# Loop mutations in a nanobody against a bacterial nucleotidyltransferase

Target, a bacterial nucleotidyltransferase: MSSRSWKFRIEDIIEALDRIFHYVKDLNYDGWMKDQKTIDAVIRNLEIIGEAAANVPREIQNLYVDIPWYQMKGMRNILIHEYFGVDNDVLWNTIQKDLPVLKEKLQAVEL

Starting binder, a 122-residue nanobody (VHH): EVQLVESGGGLVQPGGSLRLSCAASGFTFSNYSMGWFRQAPGQEREFVAWIEPNGGDTYYSDSAKGRFTISRDNAKNTVYLQMNSLKPEDTGVYFCAKGGLLSRDPGEVDSWGQGTQVTVSS

Predicted complex (target, then binder):
Amino acid sequence: MSSRSWKFRIEDIIEALDRIFHYVKDLNYDGWMKDQKTIDAVIRNLEIIGEAAANVPREIQNLYVDIPWYQMKGMRNILIHEYFGVDNDVLWNTIQKDLPVLKEKLQAVEL
Amino acid sequence: EVQLVESGGGLVQPGGSLRLSCAASGFTFSNYSMGWFRQAPGQEREFVAWIEPNGGDTYYSDSAKGRFTISRDNAKNTVYLQMNSLKPEDTGVYFCAKGGLLSRDPGEVDSWGQGTQVTVSS
Repeated sequence: MSSRSWKFRIEDIIEALDRIFHYVKDLNYDGWMKDQKTIDAVIRNLEIIGEAAANVPREIQNLYVDIPWYQMKGMRNILIHEYFGVDNDVLWNTIQKDLPVLKEKLQAVEL
Repeated sequence: EVQLVESGGGLVQPGGSLRLSCAASGFTFSNYSMGWFRQAPGQEREFVAWIEPNGGDTYYSDSAKGRFTISRDNAKNTVYLQMNSLKPEDTGVYFCAKGGLLSRDPGEVDSWGQGTQVTVSS
């Protein structure tokens, strides 16, 4: 069944989310759009989230169907391979709308 | 900048057909889900149809099933809504919608177009 390694992957996701929230906590949209260093740091952590999600076994993913496992993995692929890059407006919407809900769902996982 | 520009709306008689188009720019179109919503006067914007990336699964509201077809052309960065057997209750402003990086469910919208008017009346 599961090993402690998948629980570490969940913890990795949560830690990356917390770093993102810390990086942006004092920014509004205008500040975000001008802060390329913070944008790059956020992208790095979104990539970590996607990689960690990809290493969670399918069995565990099937226990927590409310968590968007496939989309987290897909996000990493988009961030790495997108020819024109990801629009910083899209990243901001993801941070503000989606990531807080994701963290709540992950915190409900019994570790 | 994400831009979604709808076209193809107009006045049509009941039983008629229209094809809506949404030209997309400012993002890699093939990576994102796309969809259509509509809003009648005095009502909330409601889900109509959704299509996943790369020719993926399609989803429809109960009122659209069997009459409407969503499709996409990744080479033209365009999503379409073919509307057949139109009824007066289909009248409203139709909005193109784009899914986000983490959108998993149909209708999880990241960005909206400005809308195109569809009017079905005799």

The target site is mostly helical. It combines nonpolar residues (Met72, Met75, Ile78, Val90, Val101) with polar ones (Gln71, Asn93, Thr94), acids (Glu82, Asp87, Asp89, Asp98, Glu104) and bases (Lys97, Lys105). Numbering is sequential along each chain and follows no antibody scheme.

All structures and binding changes here are computational predictions, not measurements. Each round mutates the reference, meaning the best design so far, and is judged against it. The first reference is the starting binder, which cannot be placed on the target with confidence.

## The CDR3 and CDR1 loops

Round 1. If p.Gly107Arg is applied to the binder, binding is predicted to go down. A flexible CDR3 glycine gives way to a long, positively charged residue. Neither version has a reliable pose, so contacts cannot explain the loss, and the mutation is dropped.

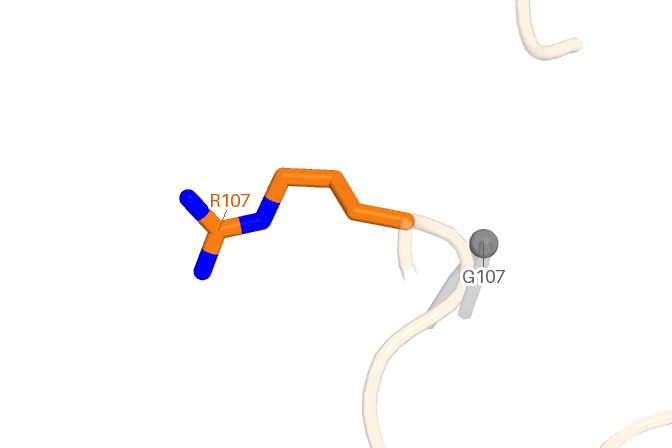
Binder mutation p.Gly107Arg, with the old binder laid onto the new pose; close-ups show the old side chain in gray, the new in orange and target residues in blue, though none is near enough here. Throughout, dashed lines are the polar contacts of just the one model drawn; a bond that most other predictions lack is treated as absent in the text.

Round 2. The p.Leu102Asp variant is assessed next, and its predicted binding is weaker than that of the reference. A nonpolar CDR3 side chain becomes a short acid, which is costly to remove from water. That cost may matter, although the placement is too uncertain to tell. Leu102 stays.

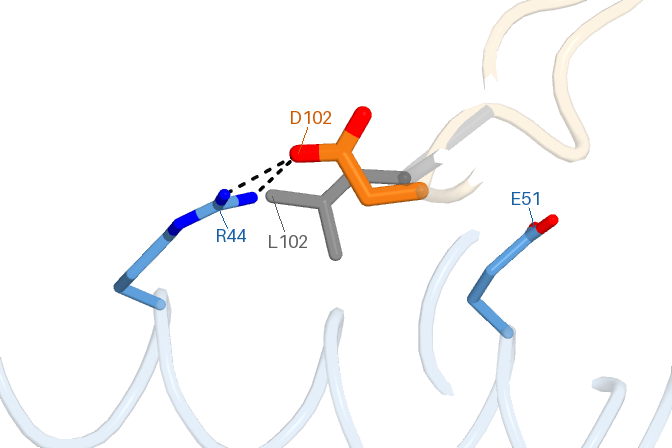
Binder mutation p.Leu102Asp with target Arg44 and Glu51, the old binder laid onto the new pose.

Round 3. Bearing p.Thr28Lys and p.Lys98Val, the binder is expected to bind the target less strongly. The pair adds a positive charge to CDR1 and removes one from the base of CDR3. No dependable interface separates their effects, and neither is kept.

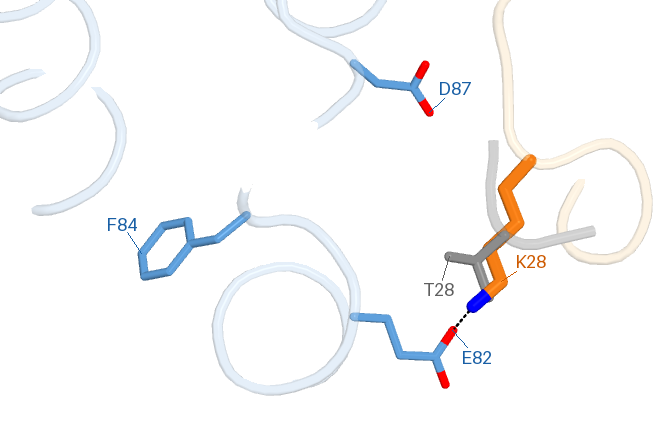
Binder mutation p.Thr28Lys with target Glu82, Phe84 and Asp87.

Round 4. With p.Arg104Phe, the modelled binder holds the target about as firmly as before. Exchanging a charged CDR3 side chain for an aromatic ring leaves the pose unresolved. The arginine seems to contribute little in this background, and the reference is unchanged.

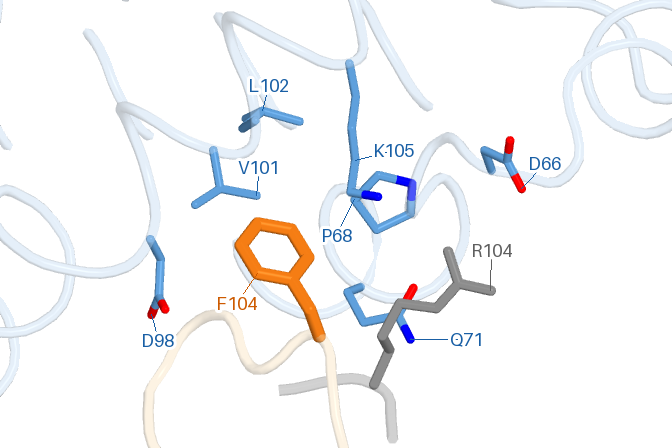
Binder mutation p.Arg104Phe with target residues including Pro68, Gln71, Asp98 and Val101.

Round 5. If p.Asn31Val is introduced, predicted binding falls. CDR1 loses an amide that can both donate and accept hydrogen bonds, and valine's side chain can do neither. No target partner can be assigned before or after the change. Asn31 is retained.

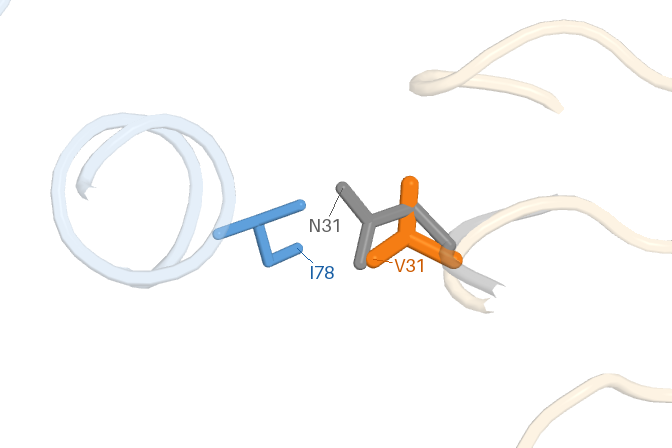
Binder mutation p.Asn31Val with target Ile78, the old binder superimposed on the new pose.

Round 6. Here the variant is p.Lys98Glu, and its computed binding is weaker than the reference's. The charge at the base of CDR3 is reversed, with the docking still uncertain. Both variants lacking binder Lys98 fare worse, which suggests that the lysine is useful, and it remains.

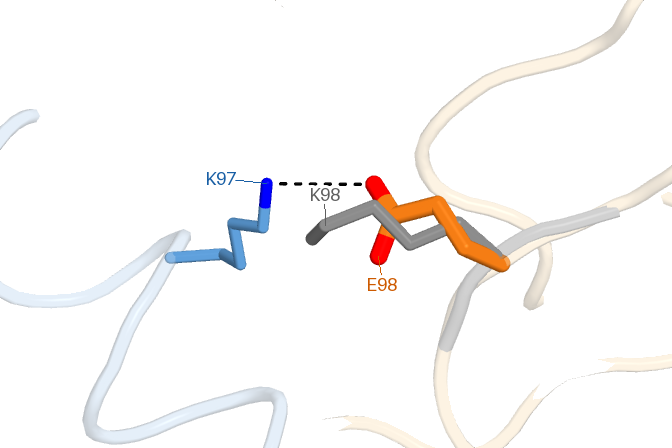
Binder mutation p.Lys98Glu with target Lys97, the old binder laid onto the new pose.

Round 7. Carrying p.Leu102Tyr, the binder is predicted to bind less strongly. Tyrosine preserves much of leucine's nonpolar character but is larger, flatter and tipped with a hydroxyl. Shape may therefore matter at this CDR3 position, though no trustworthy pose confirms it. The mutation is set aside.

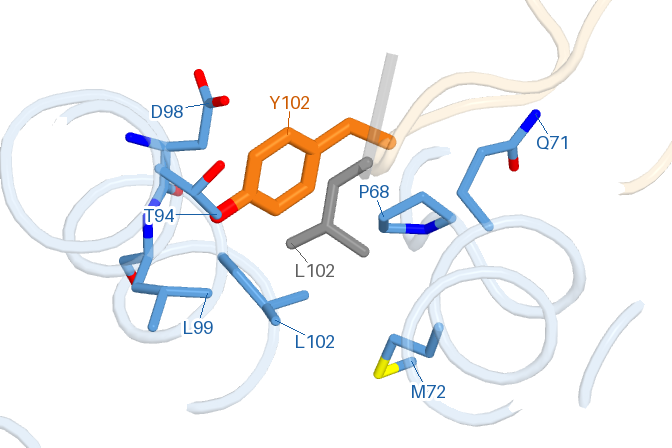
Binder mutation p.Leu102Tyr with target residues including Gln71, Met72, Asp98 and Leu99.

Round 8. With p.Gly26Glu and p.Arg104Gln, the binder's predicted hold on the target is about the same. CDR1 gains an acid and CDR3 loses a base, and the binder's orientation stays undefined. Each change may be neutral, or the two may cancel. Neither is carried forward.

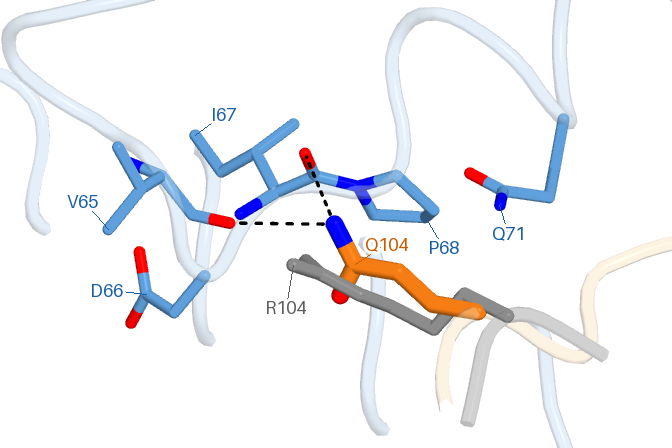
Binder mutation p.Arg104Gln with target Val65, Asp66, Ile67, Pro68 and Gln71.

Round 9. If p.Gly26Glu and p.Leu101Phe are applied together, binding is expected to drop. The CDR1 acid now accompanies a bulkier, aromatic side chain in CDR3. Round 8 makes the phenylalanine a plausible cause, but neither mutation is tested alone and no contacts are secure. Both are discarded.

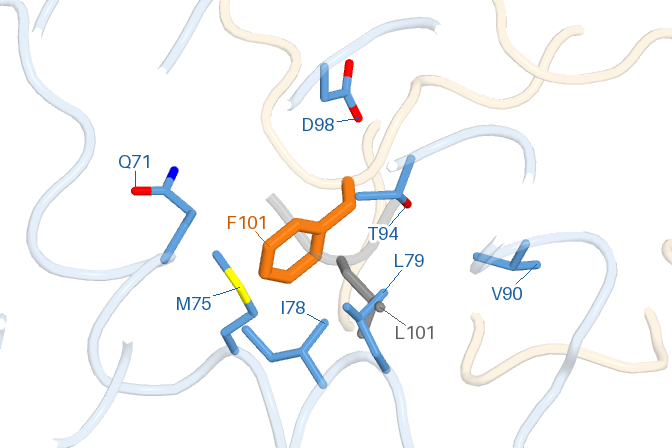
Binder mutation p.Leu101Phe with target residues including Met75, Ile78, Val90 and Thr94.

Round 10. For the p.Ser103His variant, modelled binding is weaker than that of the reference. A small CDR3 hydroxyl is replaced by an imidazole ring, which can also form hydrogen bonds but needs more room. The unsettled pose leaves the cause open, and Ser103 stays.

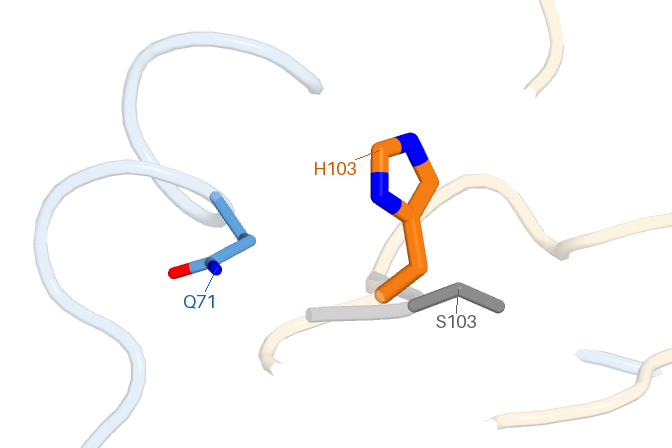
Binder mutation p.Ser103His with target Gln71.

Round 11. Bearing p.Asp110Val, the binder shows weaker predicted binding. A carboxylate near the end of CDR3 becomes a branched hydrocarbon. This could cost a polar interaction within the binder or with the target, but neither complex is defined well enough to say. Asp110 is kept.

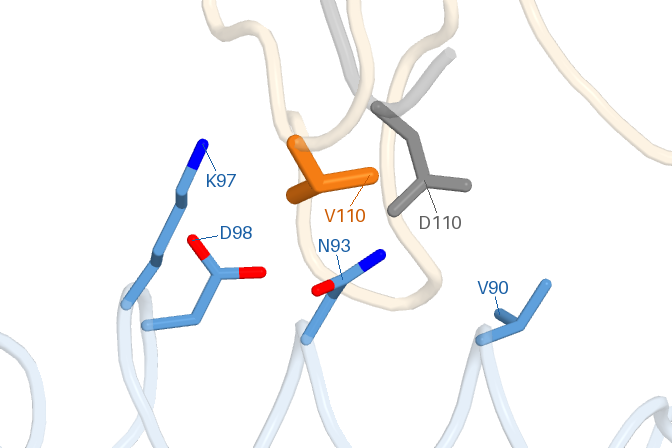
Binder mutation p.Asp110Val with target Val90, Asn93, Lys97 and Asp98.

Round 12. With p.Phe27Tyr, the binder is expected to hold the target about as firmly as the reference does. The mutation adds only a hydroxyl to a CDR1 ring. The phenylalanine has no assignable partner and the tyrosine makes no consistent contact with the target, which fits the flat result. The reference stands.

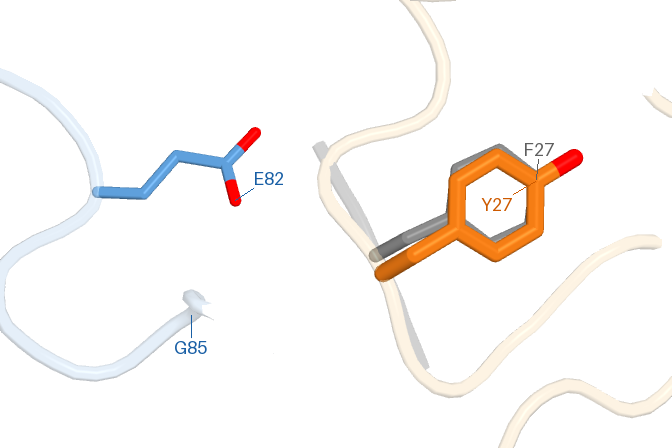
Binder mutation p.Phe27Tyr with target Glu82 and Gly85.

Round 13. If p.Leu101Gln is applied, computed binding goes down. Glutamine is roughly leucine's size but polar, so this CDR3 position may favor a nonpolar side chain. That inference rests on chemistry alone, since neither binder docks convincingly. Leu101 remains.

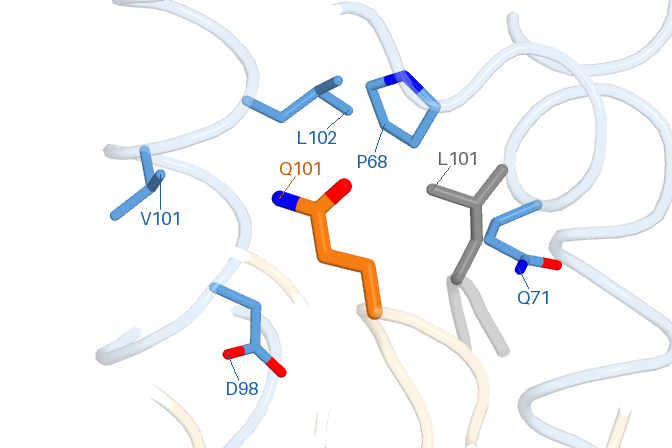
Binder mutation p.Leu101Gln with target residues including Pro68, Gln71 and Asp98, the old binder laid onto the new pose.

Round 14. The variant assessed is p.Leu102Phe, and its predicted binding is weaker than the reference's, so it is dropped. The pose is again uncertain. Aspartate, tyrosine and phenylalanine all fare worse at binder position 102, suggesting that leucine's size and aliphatic shape matter as well as its hydrophobicity.

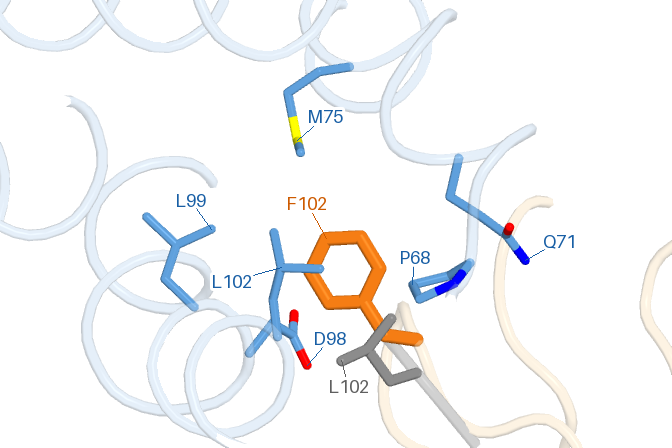
Binder mutation p.Leu102Phe with target residues including Gln71, Met75 and Asp98, the old binder superimposed on the new pose.

## The CDR2 and CDR3 loops

Round 15. Bearing p.Glu52Leu, the binder is predicted to bind the target far more strongly. Whereas the glutamate version cannot be placed reliably, this variant adopts a defined pose, with Leu52 of CDR2 resting against target Ile78.

A carboxylate beside isoleucine would give up water without finding a polar partner, while leucine can bury its hydrocarbon against a similar surface. This better match probably helps to seat the binder, although removing the charge and adding the packing are not tested separately. The variant becomes the reference.

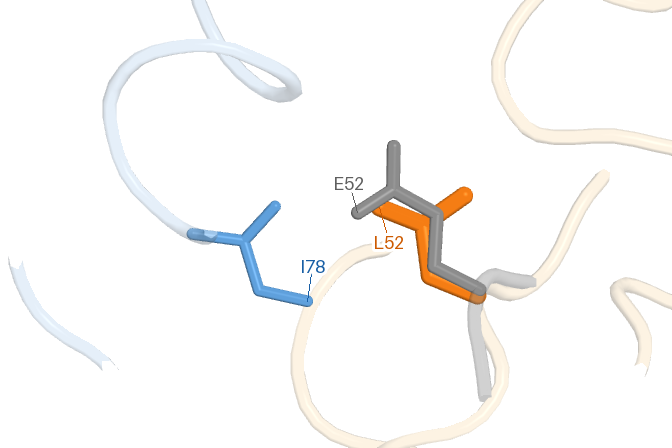
Binder mutation p.Glu52Leu with target Ile78, the old binder laid onto the new pose.

Round 16. With p.Glu108Ser, the modelled binder holds the target more firmly. In the reference, Glu108 of CDR3 lies against target Asp98 and Val101, bringing two negative charges together. Serine keeps both contacts and forms a hydrogen bond to Asp98, so relief of that repulsion is a likely reason for the gain.

Elsewhere, binder Asp105 comes to rest on target Val101 and Lys105. Binder Asn31 loses its hydrogen bond to target Asp87, and binder Asn54 its contact with target Ile78. Ser108 joins Leu52 in the reference.

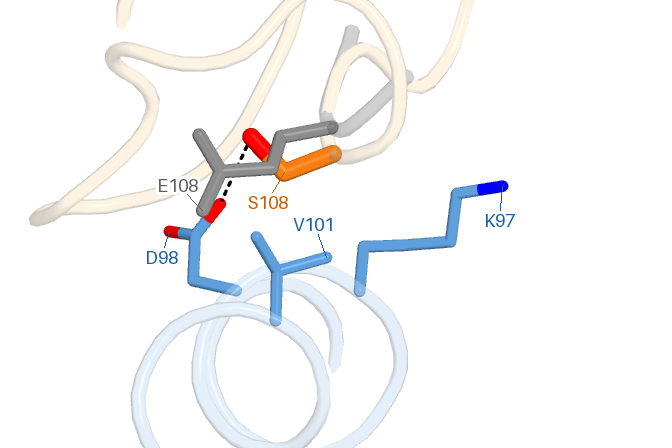
Binder mutation p.Glu108Ser with target Lys97, Asp98 and Val101.

Round 17. If p.Arg104Thr and p.Gly107Arg are applied together, binding is predicted to go up. Binder Arg104 leans on target Pro68, whereas the shorter threonine meets target Gln71. Binder Gly107 only grazes target Val101; arginine lies against it and forms a salt bridge with target Glu104, though it also approaches the like charge of target Lys105.

The loop's hydrogen bonds shift as well. Binder Ser108 exchanges its bond to target Asp98 for one to the backbone of target Lys97, and the backbone of binder Ser103 loses its bonds to target Gln71 and Asp98.

The salt bridge may contribute, but the gain belongs to the pair. On its own, p.Gly107Arg is unfavorable in round 1, so any benefit may depend on Thr104 or on an already seated binder. Both mutations enter the reference.

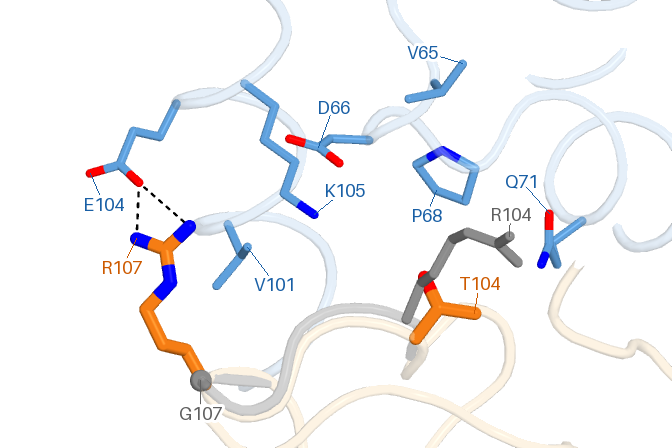
Binder mutations p.Arg104Thr and p.Gly107Arg with target residues including Pro68, Gln71, Val101, Glu104 and Lys105.

## The CDR1 loop

Round 18. The p.Ser33Arg variant is assessed here, and its predicted binding is far weaker than that of the reference. Binder Ser33 only brushes target Val90, and the arginine makes similarly slight contact with target Gln71, gaining no salt bridge.

Binder Asn31 switches its hydrogen bond from target Asp89 to Asp87, while binder Tyr32 gains a hydrogen bond to target Asp89 and contact with target Val90. Binder Ser108 loses its bond to the backbone of target Lys97. These exchanges do not readily explain so large a loss; a bulky, unpaired charge may be disturbing the fit of neighboring loops. Ser33 is retained.

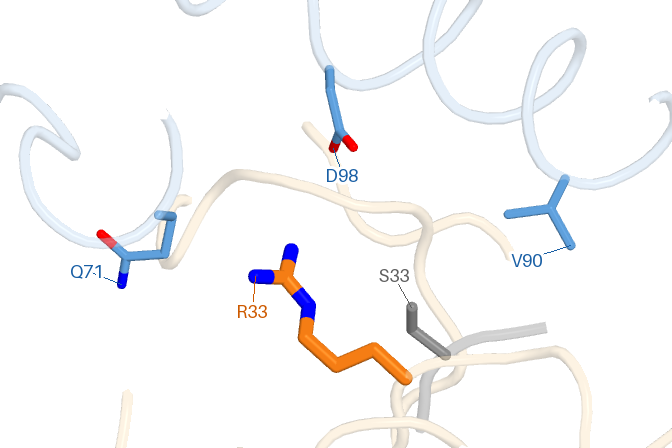
Binder mutation p.Ser33Arg with target Gln71, Val90 and Asp98.

## The whole interface

The best design is that of round 17, carrying p.Glu52Leu, p.Arg104Thr, p.Gly107Arg and p.Glu108Ser. Its predicted binding ranks far above that of the starting binder, and its interface is modelled with confidence.

Final binder: EVQLVESGGGLVQPGGSLRLSCAASGFTFSNYSMGWFRQAPGQEREFVAWILPNGGDTYYSDSAKGRFTISRDNAKNTVYLQMNSLKPEDTGVYFCAKGGLLSTDPRSVDSWGQGTQVTVSS

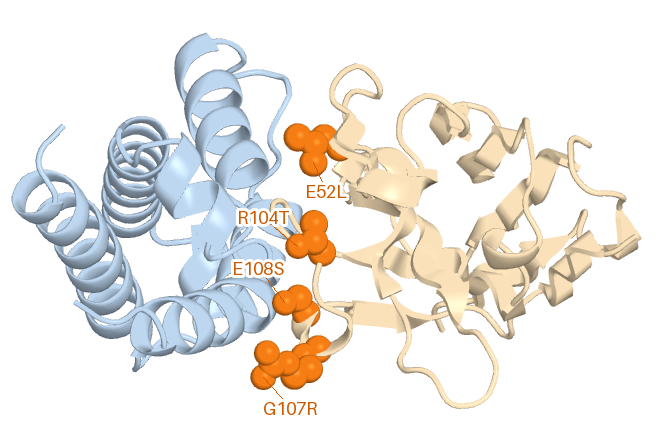
The final complex, with the target in pale blue, the binder in pale orange and side chains that differ from the start as orange spheres.

The predictions favor aliphatic side chains against the target's nonpolar helical surface. Binder Leu52 meets target Ile78, binder Leu101 covers target Met75 and Val90, and binder Leu102 lies against target Gln71, Met72 and Met75. The binder backbone from Gly100 to Leu102 adds hydrogen bonds to target Asn93, Thr94 and Asp98.

Around this core, they favor polar groups matched to their neighbors. Small hydroxyls at binder positions 103 and 108 suit the region around target Asp98, while binder Asn31 and Asp110 hydrogen-bond to target Asp89 and Asn93, respectively. Binder Asp105 forms a salt bridge with target Lys105, and binder Arg107, favored together with Thr104, forms one with target Glu104.

The predictions disfavor an acid at binder position 52 or 108 and arginine at position 33. On weaker evidence from the poorly placed starting binder, they also argue against rings at binder positions 102 and 103, polar replacements for Leu101 or Leu102, and the loss of Asn31, Lys98 or Asp110.